# A nanobody against a RelE/ParE toxin, side chain by side chain

The starting design is a nanobody resting against the helices and N-terminal strand of its target, a bacterial RelE/ParE family toxin from a type II toxin-antitoxin system.

Target: MQIRWLPSAAEDLEGIHEYLSSNHPNYAARTIRAIYEAVQGLRRFPYRGRPTSEPGVRVMQLPRSPYLIFYRLHEGAIEVLYIRHGAQDNPL

Starting nanobody: QVQLVESGGGLVQPGGRLRLSCAASGFTSRISLTQWYRQSPGTERELVAAILLVAGFTDYGDSVKGRFTISRDNAKTTVYLEMNSLKPEDTATYYCSASRRNTEYWGRGTQVTVSS

Modelled complex:
């Protein structure tokens, strides 16, 4: 099952990287890699995320990180939709 | 004016190599995601490879993983697709895409033909 990054998710990841690089530089590289590796893990465990109120959309939270990865399974691919910070009001 | 121009396609024998280029111009900000797609007549467009600006992370379609490599020249905003061990099944028109602010930009495509 292939990974398909939607532009919105790629832009979210870039924004997270820019924020962390400016404000928490010792944390930035680890966090970005953790997000990427969690997305890759969906190839083996595509249902790891819990369902959301939006049909077909699942959410996965990283261990030791406030970031939430929203994705769906569509036409044999895992589509990464967007990434949110868990301290925001529950967007689910 | 935003433009994407693919180049480097051609005719090669099975087992051959090609390098495709996707040259971007007219972008005023960084491109977060560049992708290569391919399409043969009568088929749906297939995602081949992607490269993210962040850390240069890459992903590949299952049919090309281990044979194709996507890379970026940050100085020129050019993205490459190195294609090795080419097979007749790789015959297609190859397109690059880039996205900015909910707008997808596409090149016109470059033809790759793998035949004896």
């Amino acid at each position: 099952m292939q990974i398909r990054w939607l532009p919105s998710a790629a832009e979210d990841l870039e924004g997270i990287h820019e924020y962390l690089s400016s404000n928490h530089p010792n944390y930035a590289a680890r966090t970005i890699r953790a997000i990427y590796e969690a997305v890759q893990g969906l190839r083996r465990f595509p249902y790891r995320g819990r369902p959301t109120s939006e049909p077909g959309v699942r959410v996965m939270q990283l261990p030791r990180s406030p970031y939430l990865i929203f994705y769906r399974l569509h036409e044999g691919a895992i589509e990464v939709l967007y990434i949110r910070h868990g301290a925001q009001d529950n967007p689910l | 004016q935003v433009q994407l121009v693919e180049s480097g396609g051609g005719l090669v024998q099975p087992g051959g190599r090609l390098r495709l280029s996707c040259a971007a111009s007219g972008f005023t900000s960084r491109i977060s995601l560049t992708q290569w797609y391919r399409q043969s007549p009568g088929t749906e467009r297939e995602l081949v490879a992607a490269i993210l600006l962040v850390a240069g992370f890459t992903d590949y379609g299952d049919s090309v993983k281990g044979r194709f490599t996507i890379s970026r020249d940050n100085a020129k905003t050019t993205v490459y697709l190195e294609m090795n061990s080419l097979k007749p099944e790789d015959t297609a028109t190859y397109y690059c895409s880039a996205s900015r602010r909910n707008t997808e930009y596409w090149g016109r495509g470059t033809q790759v033909t793998v035949s004896s």

Numbering runs sequentially along each chain, with no antibody scheme. CDR1 and CDR3 meet the toxin's first helix, including its acidic E11 and E14. CDR2 lies across the toxin's W5, L13, I32 and Y36 and reaches its R43.

Every structure and binding effect here is computed, not measured. Mutations are always in the nanobody, and each variant is built on and compared with the incumbent, the best design so far.

## The loops around the toxin's first helix

The first variant combines L33H, L52Y and T58L. L33 sits against the toxin's W5 and P7, L52 against its W5 and A10, and T58 makes a backbone hydrogen bond with its Y36. Predicted binding moves sharply downward, and no reliable pose emerges. A polar histidine and a bulky tyrosine may suit the greasy surface around the toxin's W5 poorly, though the mutations cannot be judged separately.

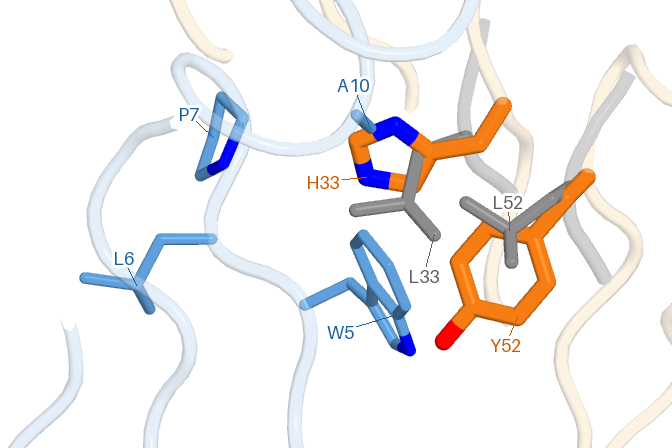
L33H and L52Y near the toxin's W5, L6, P7 and A10, with old side chains gray, new ones orange and target residues blue. Each close-up shows one of several predicted models, with close polar atoms joined by dashes; the description keeps to bonds found in a majority of the models.

R101D reverses the charge of a CDR3 residue that hydrogen-bonds through backbone to the toxin's E11. It appears inconsequential for predicted binding, and the incumbent stays. The bond survives although aspartate now sits near a like charge, plausibly because a backbone bond depends little on the side chain.

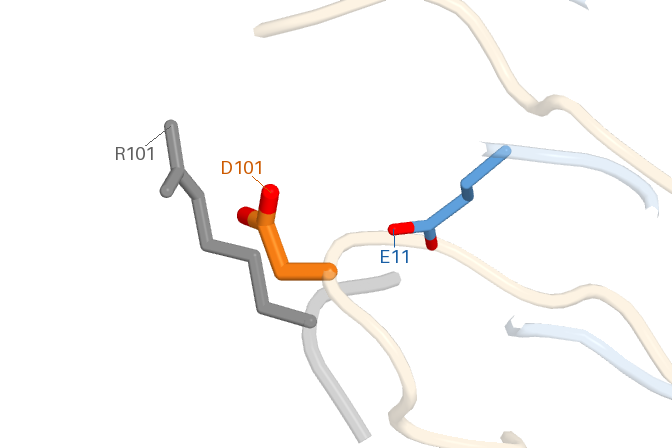
R101D beside the toxin's E11.

Next come R30F, S32A and L52P. R30 forms salt bridges with the toxin's E14 and E18, S32 touches its A10 and E11 and hydrogen-bonds to E14, and L52 lies against its W5 and A10. Modelled affinity is far lower than the incumbent's, with no dependable pose. Losing polar partners for the acidic helix could be responsible, as could proline distorting CDR2.

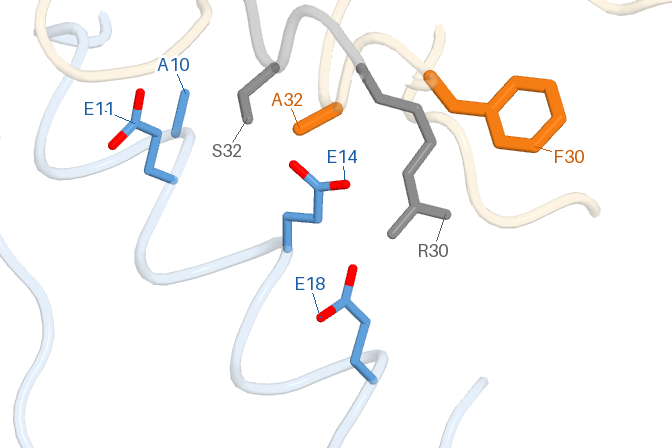
S32A and R30F with the toxin's A10, E11, E14 and E18.

Q35P, L52T, L53I and R101N arrive together. Q35 only grazes the toxin's W5, L52 covers its W5 and A10, L53 leans on its E14, and R101 has the backbone bond to its E11. Binding is expected to deteriorate greatly. Without a credible pose the cause is uncertain, but proline may disrupt a nanobody strand, and threonine offers less hydrophobic surface than leucine.

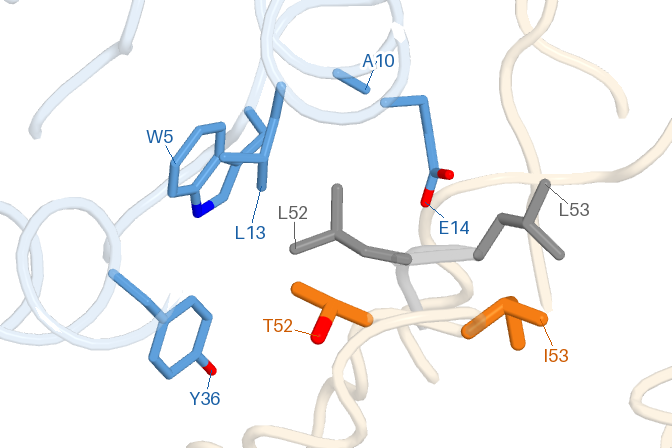
L52T and L53I with the toxin's W5, A10, L13, E14 and Y36.

## Position 59 and the CDR1 contacts

D59T replaces an aspartate that touches the toxin's I3, hydrogen-bonds to its Q40 and pairs with its R43. The modelled variant associates about as readily as the incumbent, which is retained. Threonine keeps only the I3 contact. The polar links therefore seem dispensable, perhaps because water competes for them.

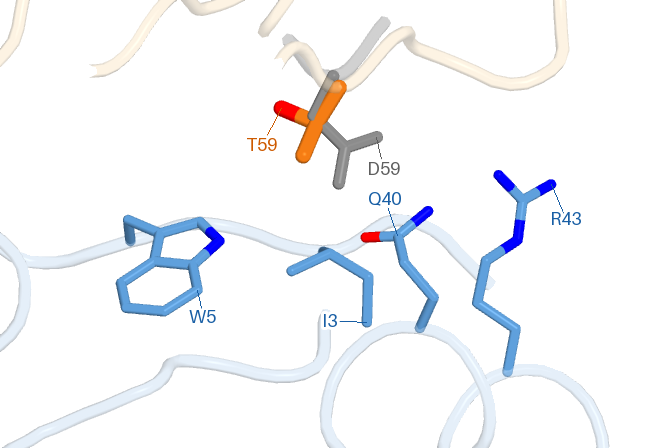
D59T among the toxin's I3, W5, Q40 and R43.

The next variant carries S32N, F57I, T58V and D59G. S32 hydrogen-bonds to the toxin's E14 and F57 spreads over its I32, R33 and Y36, while T58 bonds to its Y36 and D59 engages its I3, Q40 and R43. The predicted direction for binding is steeply downward.

N32 bonds to the toxin's E11 and E14, V58 keeps the backbone bond, and the nanobody's E104 reaches the toxin's P7. But I57 holds only the toxin's Y36, which G59 merely brushes. Thinner packing along CDR2, along with glycine's flexibility, may outweigh the gains.

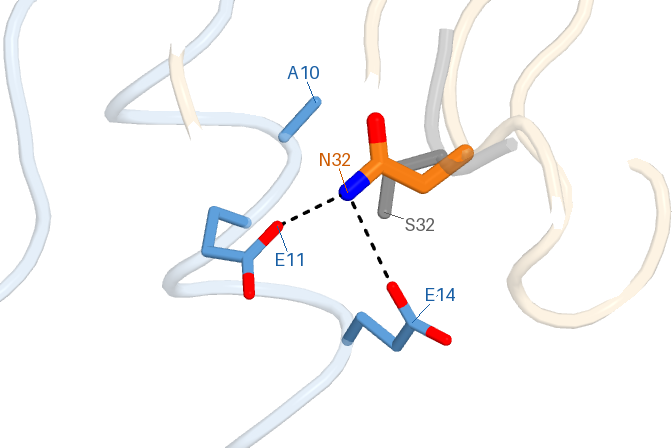
S32N against the toxin's A10, E11 and E14.

L53A, D59K and S99T alter residues touching, respectively, the toxin's E14, its I3, Q40 and R43, and its P7. The set appears highly detrimental to predicted binding and yields no trustworthy pose. Lysine could be repelled by the toxin's R43, a harsher change than simply removing the acid, but it is not tested alone.

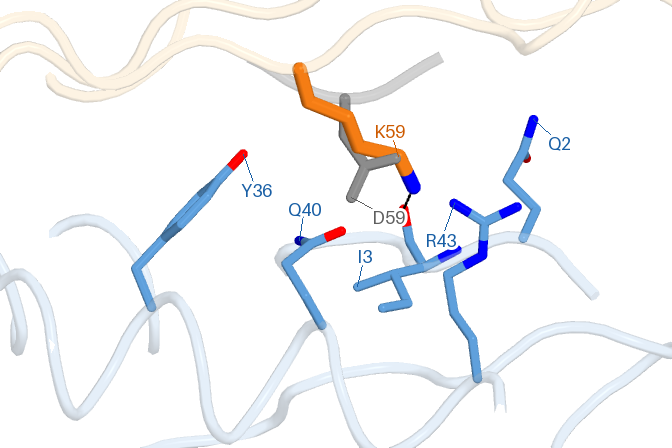
D59K with the toxin's Q2, I3, Y36, Q40 and R43.

S32T adds a methyl group to the serine that touches the toxin's A10 and E11 and bonds to its E14. Computed affinity is higher, and this variant becomes the incumbent. Threonine nestles against all three residues and moves its hydrogen bond to E11, while the nanobody's E104 gains contact with the toxin's P7. The methyl probably improves the fit without giving up a hydroxyl for the acidic surface.

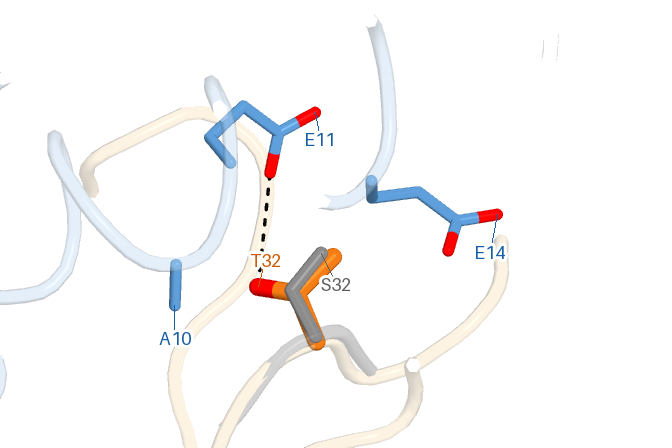
S32T against the toxin's A10, E11 and E14.

## The aromatic patch at W5 and Y36

L52M comes with R100Y and R101P. L52 rests on the toxin's W5 and A10, R100 skims its E11, and R101 makes the backbone bond there. Predicted binding deteriorates substantially. Methionine keeps the toxin's W5 and reaches its L13 and Y36 but leaves A10, while Y100 and P101 hardly touch its E11. The lost A10 contact may matter, as may proline's rigidity and the removal of positive charge near an acidic helix.

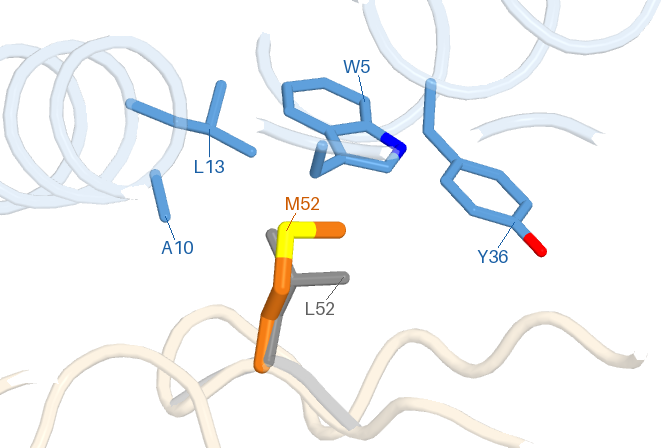
L52M among the toxin's W5, A10, L13 and Y36.

L53I, F57Y and D59Y all fall in CDR2. L53 touches the toxin's E14, F57 now its I32 and Y36, and D59 its I3, Q40 and R43. The variant is predicted to associate far less readily, and no convincing pose is found. The tyrosines might crowd the surface around the toxin's Y36, but there are no contacts to confirm it.

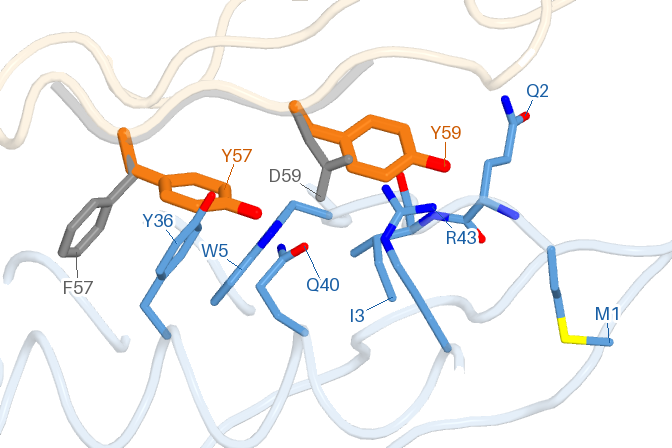
D59Y and F57Y laid onto the earlier design's pose, near the toxin's I3, W5, Y36, Q40 and R43.

R30Y, T32Y and L52F install aromatic rings. They replace R30's salt bridges to the toxin's E14 and E18, T32's hydrogen bond to its E11, and the leucine on its W5 and A10. Predicted binding heads far downward.

Y30 finds no stable partner, Y32 keeps the packing without the hydrogen bond, and F52 trades the toxin's A10 for L13 and Y36. The nanobody's L47 and D59 also lose their packing against the toxin's strand, suggesting that the added bulk shifts the binder.

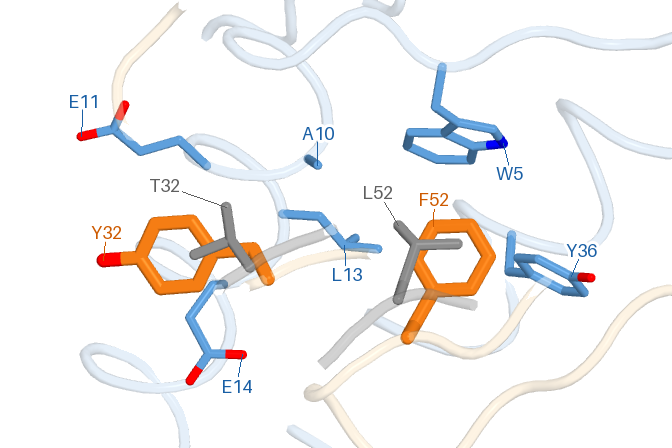
L52F and T32Y with the toxin's W5, A10, E11, L13, E14 and Y36.

## CDR3 and the tip of CDR2

A55L, R101D and N102R come next. A55 has no lasting contact, R101 has its backbone bond to the toxin's E11, and N102 touches the toxin's S8 and bonds to its backbone. The combination appears beneficial to predicted binding and becomes the incumbent.

L55 reaches the toxin's A29 and I32, while R102 lies against its S8 and E11 and forms a salt bridge with D12. D101 sits near the like-charged E11 without the backbone bond, and the nanobody's L47 slips off the toxin's Q2. Since R101D alone changed little earlier, the new hydrophobic contact and charge pair are the likelier contributors, in unknown proportions.

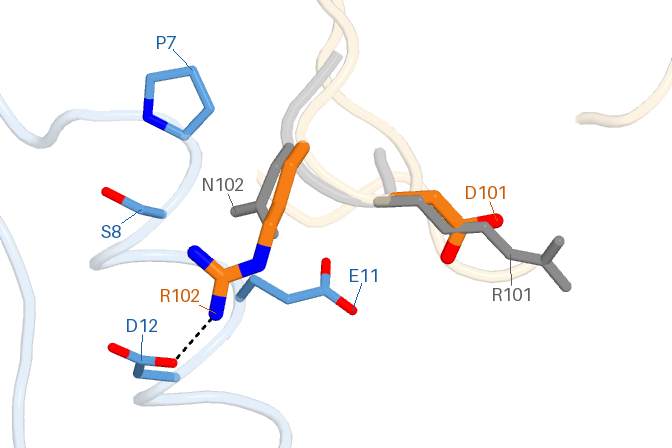
N102R and R101D with the toxin's P7, S8, E11 and D12.

E104Q neutralizes a glutamate resting on the toxin's P7. Modelled affinity is about the same, so the incumbent stands. Glutamine makes no persistent contact, suggesting that this touch on P7 contributes little.

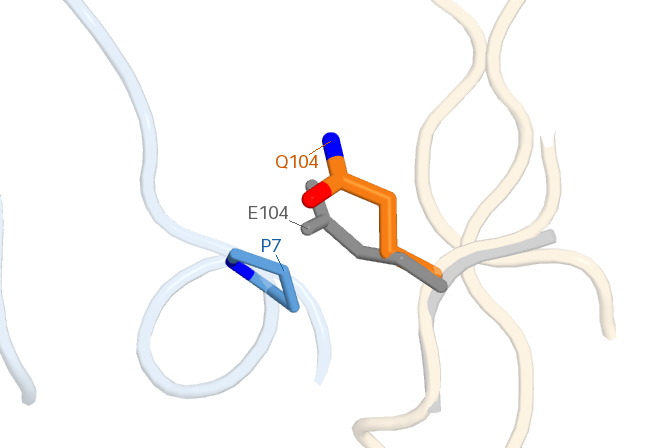
E104Q near the toxin's P7.

Then come L53H, G56D, F57L and D101Y. L53 touches the toxin's E14, G56 has no steady partner, F57 covers its I32, R33 and Y36, and D101 sits near its E11. Binding is predicted to improve, and all four mutations are carried forward.

H53 and D56 make no stable contacts, L57 keeps only the toxin's Y36, and Y101 grazes its P7 and E11. Elsewhere, L47 regains the toxin's Q2 and L52 gains its Y36, while T32 loses packing on its E11 and D62 a bond to its M1 backbone. These contacts do not clearly explain the gain, though the smaller L57 may let L52 settle against Y36.

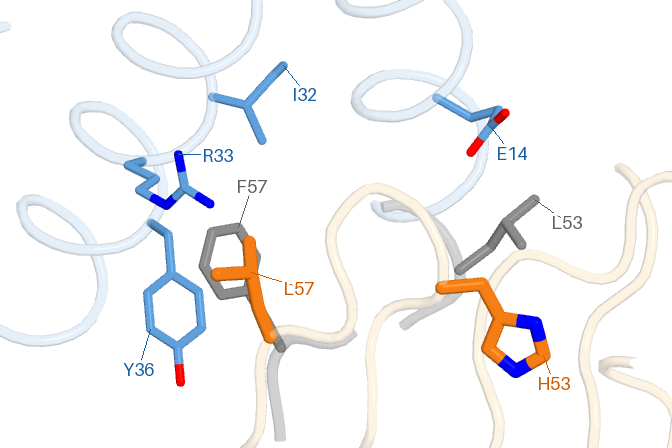
F57L and L53H with the toxin's E14, I32, R33 and Y36.

## The hydrophobic center and its rim

L33M, L52Y, R102L and E104V span all three loops. L33 contacts the toxin's W5 and A10, and L52 those residues plus L13 and Y36. R102 touches its S8 and pairs with its D12, and E104 meets its P7. The modelled variant associates much less readily than the incumbent.

M33 adds the toxin's P7, and T32 and Y101 gain packing on its E11. However, Y52 loses the toxin's A10 and L13, L102 forfeits the salt bridge, and V104 scarcely reaches P7. A poorer central fit and the missing charge pair are plausible causes.

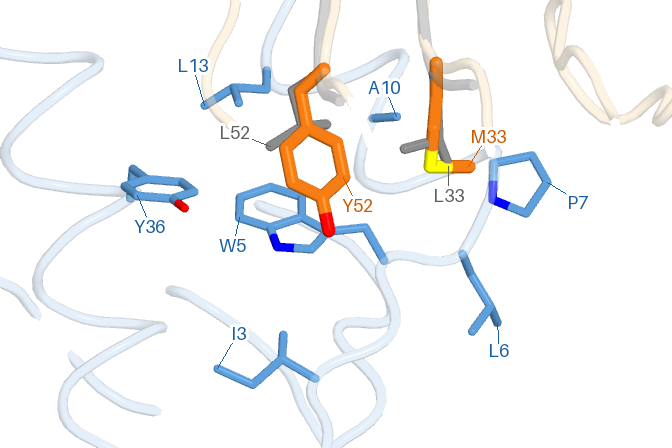
L52Y and L33M with the toxin's W5, P7, A10, L13 and Y36.

L52Y returns with V54I, S99D and Y101I. L52 occupies its patch between the toxin's W5 and Y36, V54 fits against its L13, H17 and I32, S99 touches its P7, and Y101 skims its P7 and E11. Predicted binding turns strongly downward, with no reliable pose. Overfilling the center or adding acid near the acidic helix could each be to blame.

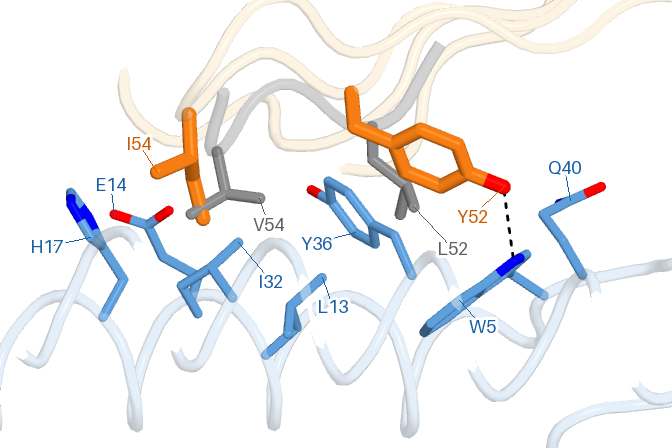
L52Y and V54I with the toxin's W5, L13, H17, I32 and Y36.

L57K puts a positive charge where leucine rests on the toxin's Y36. It appears detrimental to predicted binding. Lysine still touches Y36 but lies near the toxin's R33. L52 loses the toxin's Y36 and L55 its R33, although D59 regains its I3. Repulsion from R33 probably unsettles the neighboring packing.

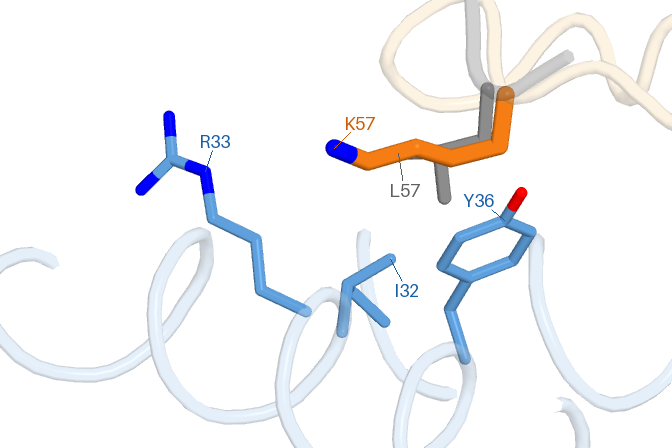
L57K beside the toxin's I32, R33 and Y36.

## What the toxin asks of a binder

The best design overall carries S32T, L53H, A55L, G56D, F57L, R101Y and N102R. It is predicted to bind far better than the start, with a confidently modelled interface.

Final nanobody: QVQLVESGGGLVQPGGRLRLSCAASGFTSRITLTQWYRQSPGTERELVAAILHVLDLTDYGDSVKGRFTISRDNAKTTVYLEMNSLKPEDTATYYCSASRYRTEYWGRGTQVTVSS

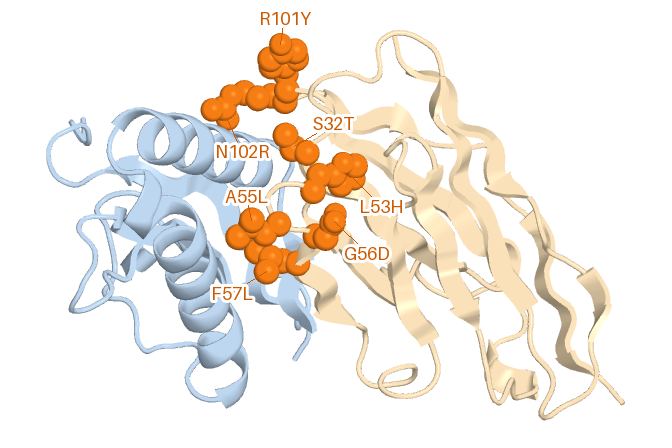
The final complex, with the toxin pale blue, the nanobody pale orange and side chains that differ from the start as orange spheres.

The predictions favor an aliphatic center. The nanobody's L33 and L52 cover the toxin's W5 and A10, V54 meets its L13, H17 and I32, L55 extends to its A29 and R33, and L57 rests on its Y36. Every variant replacing L52 fares far worse, though always alongside other mutations, and each replacement with a usable pose loses the toxin's A10.

Along the acidic helix, they favor a small threonine at 32, supported by its single mutation, and arginines at 30 and 102 to pair with the toxin's E11, E18 and D12, supported only by combinations. The nanobody's D59 and D62 complement the toxin's R43, but threonine serves about as well at 59, and positions 101 and 104 show some tolerance too.

The predictions argue against lysine at 57, near the toxin's R33. More tentatively, they discourage positive charge facing its R43, prolines in the binding loops and bulky aromatics at nanobody positions 32, 52 and 59.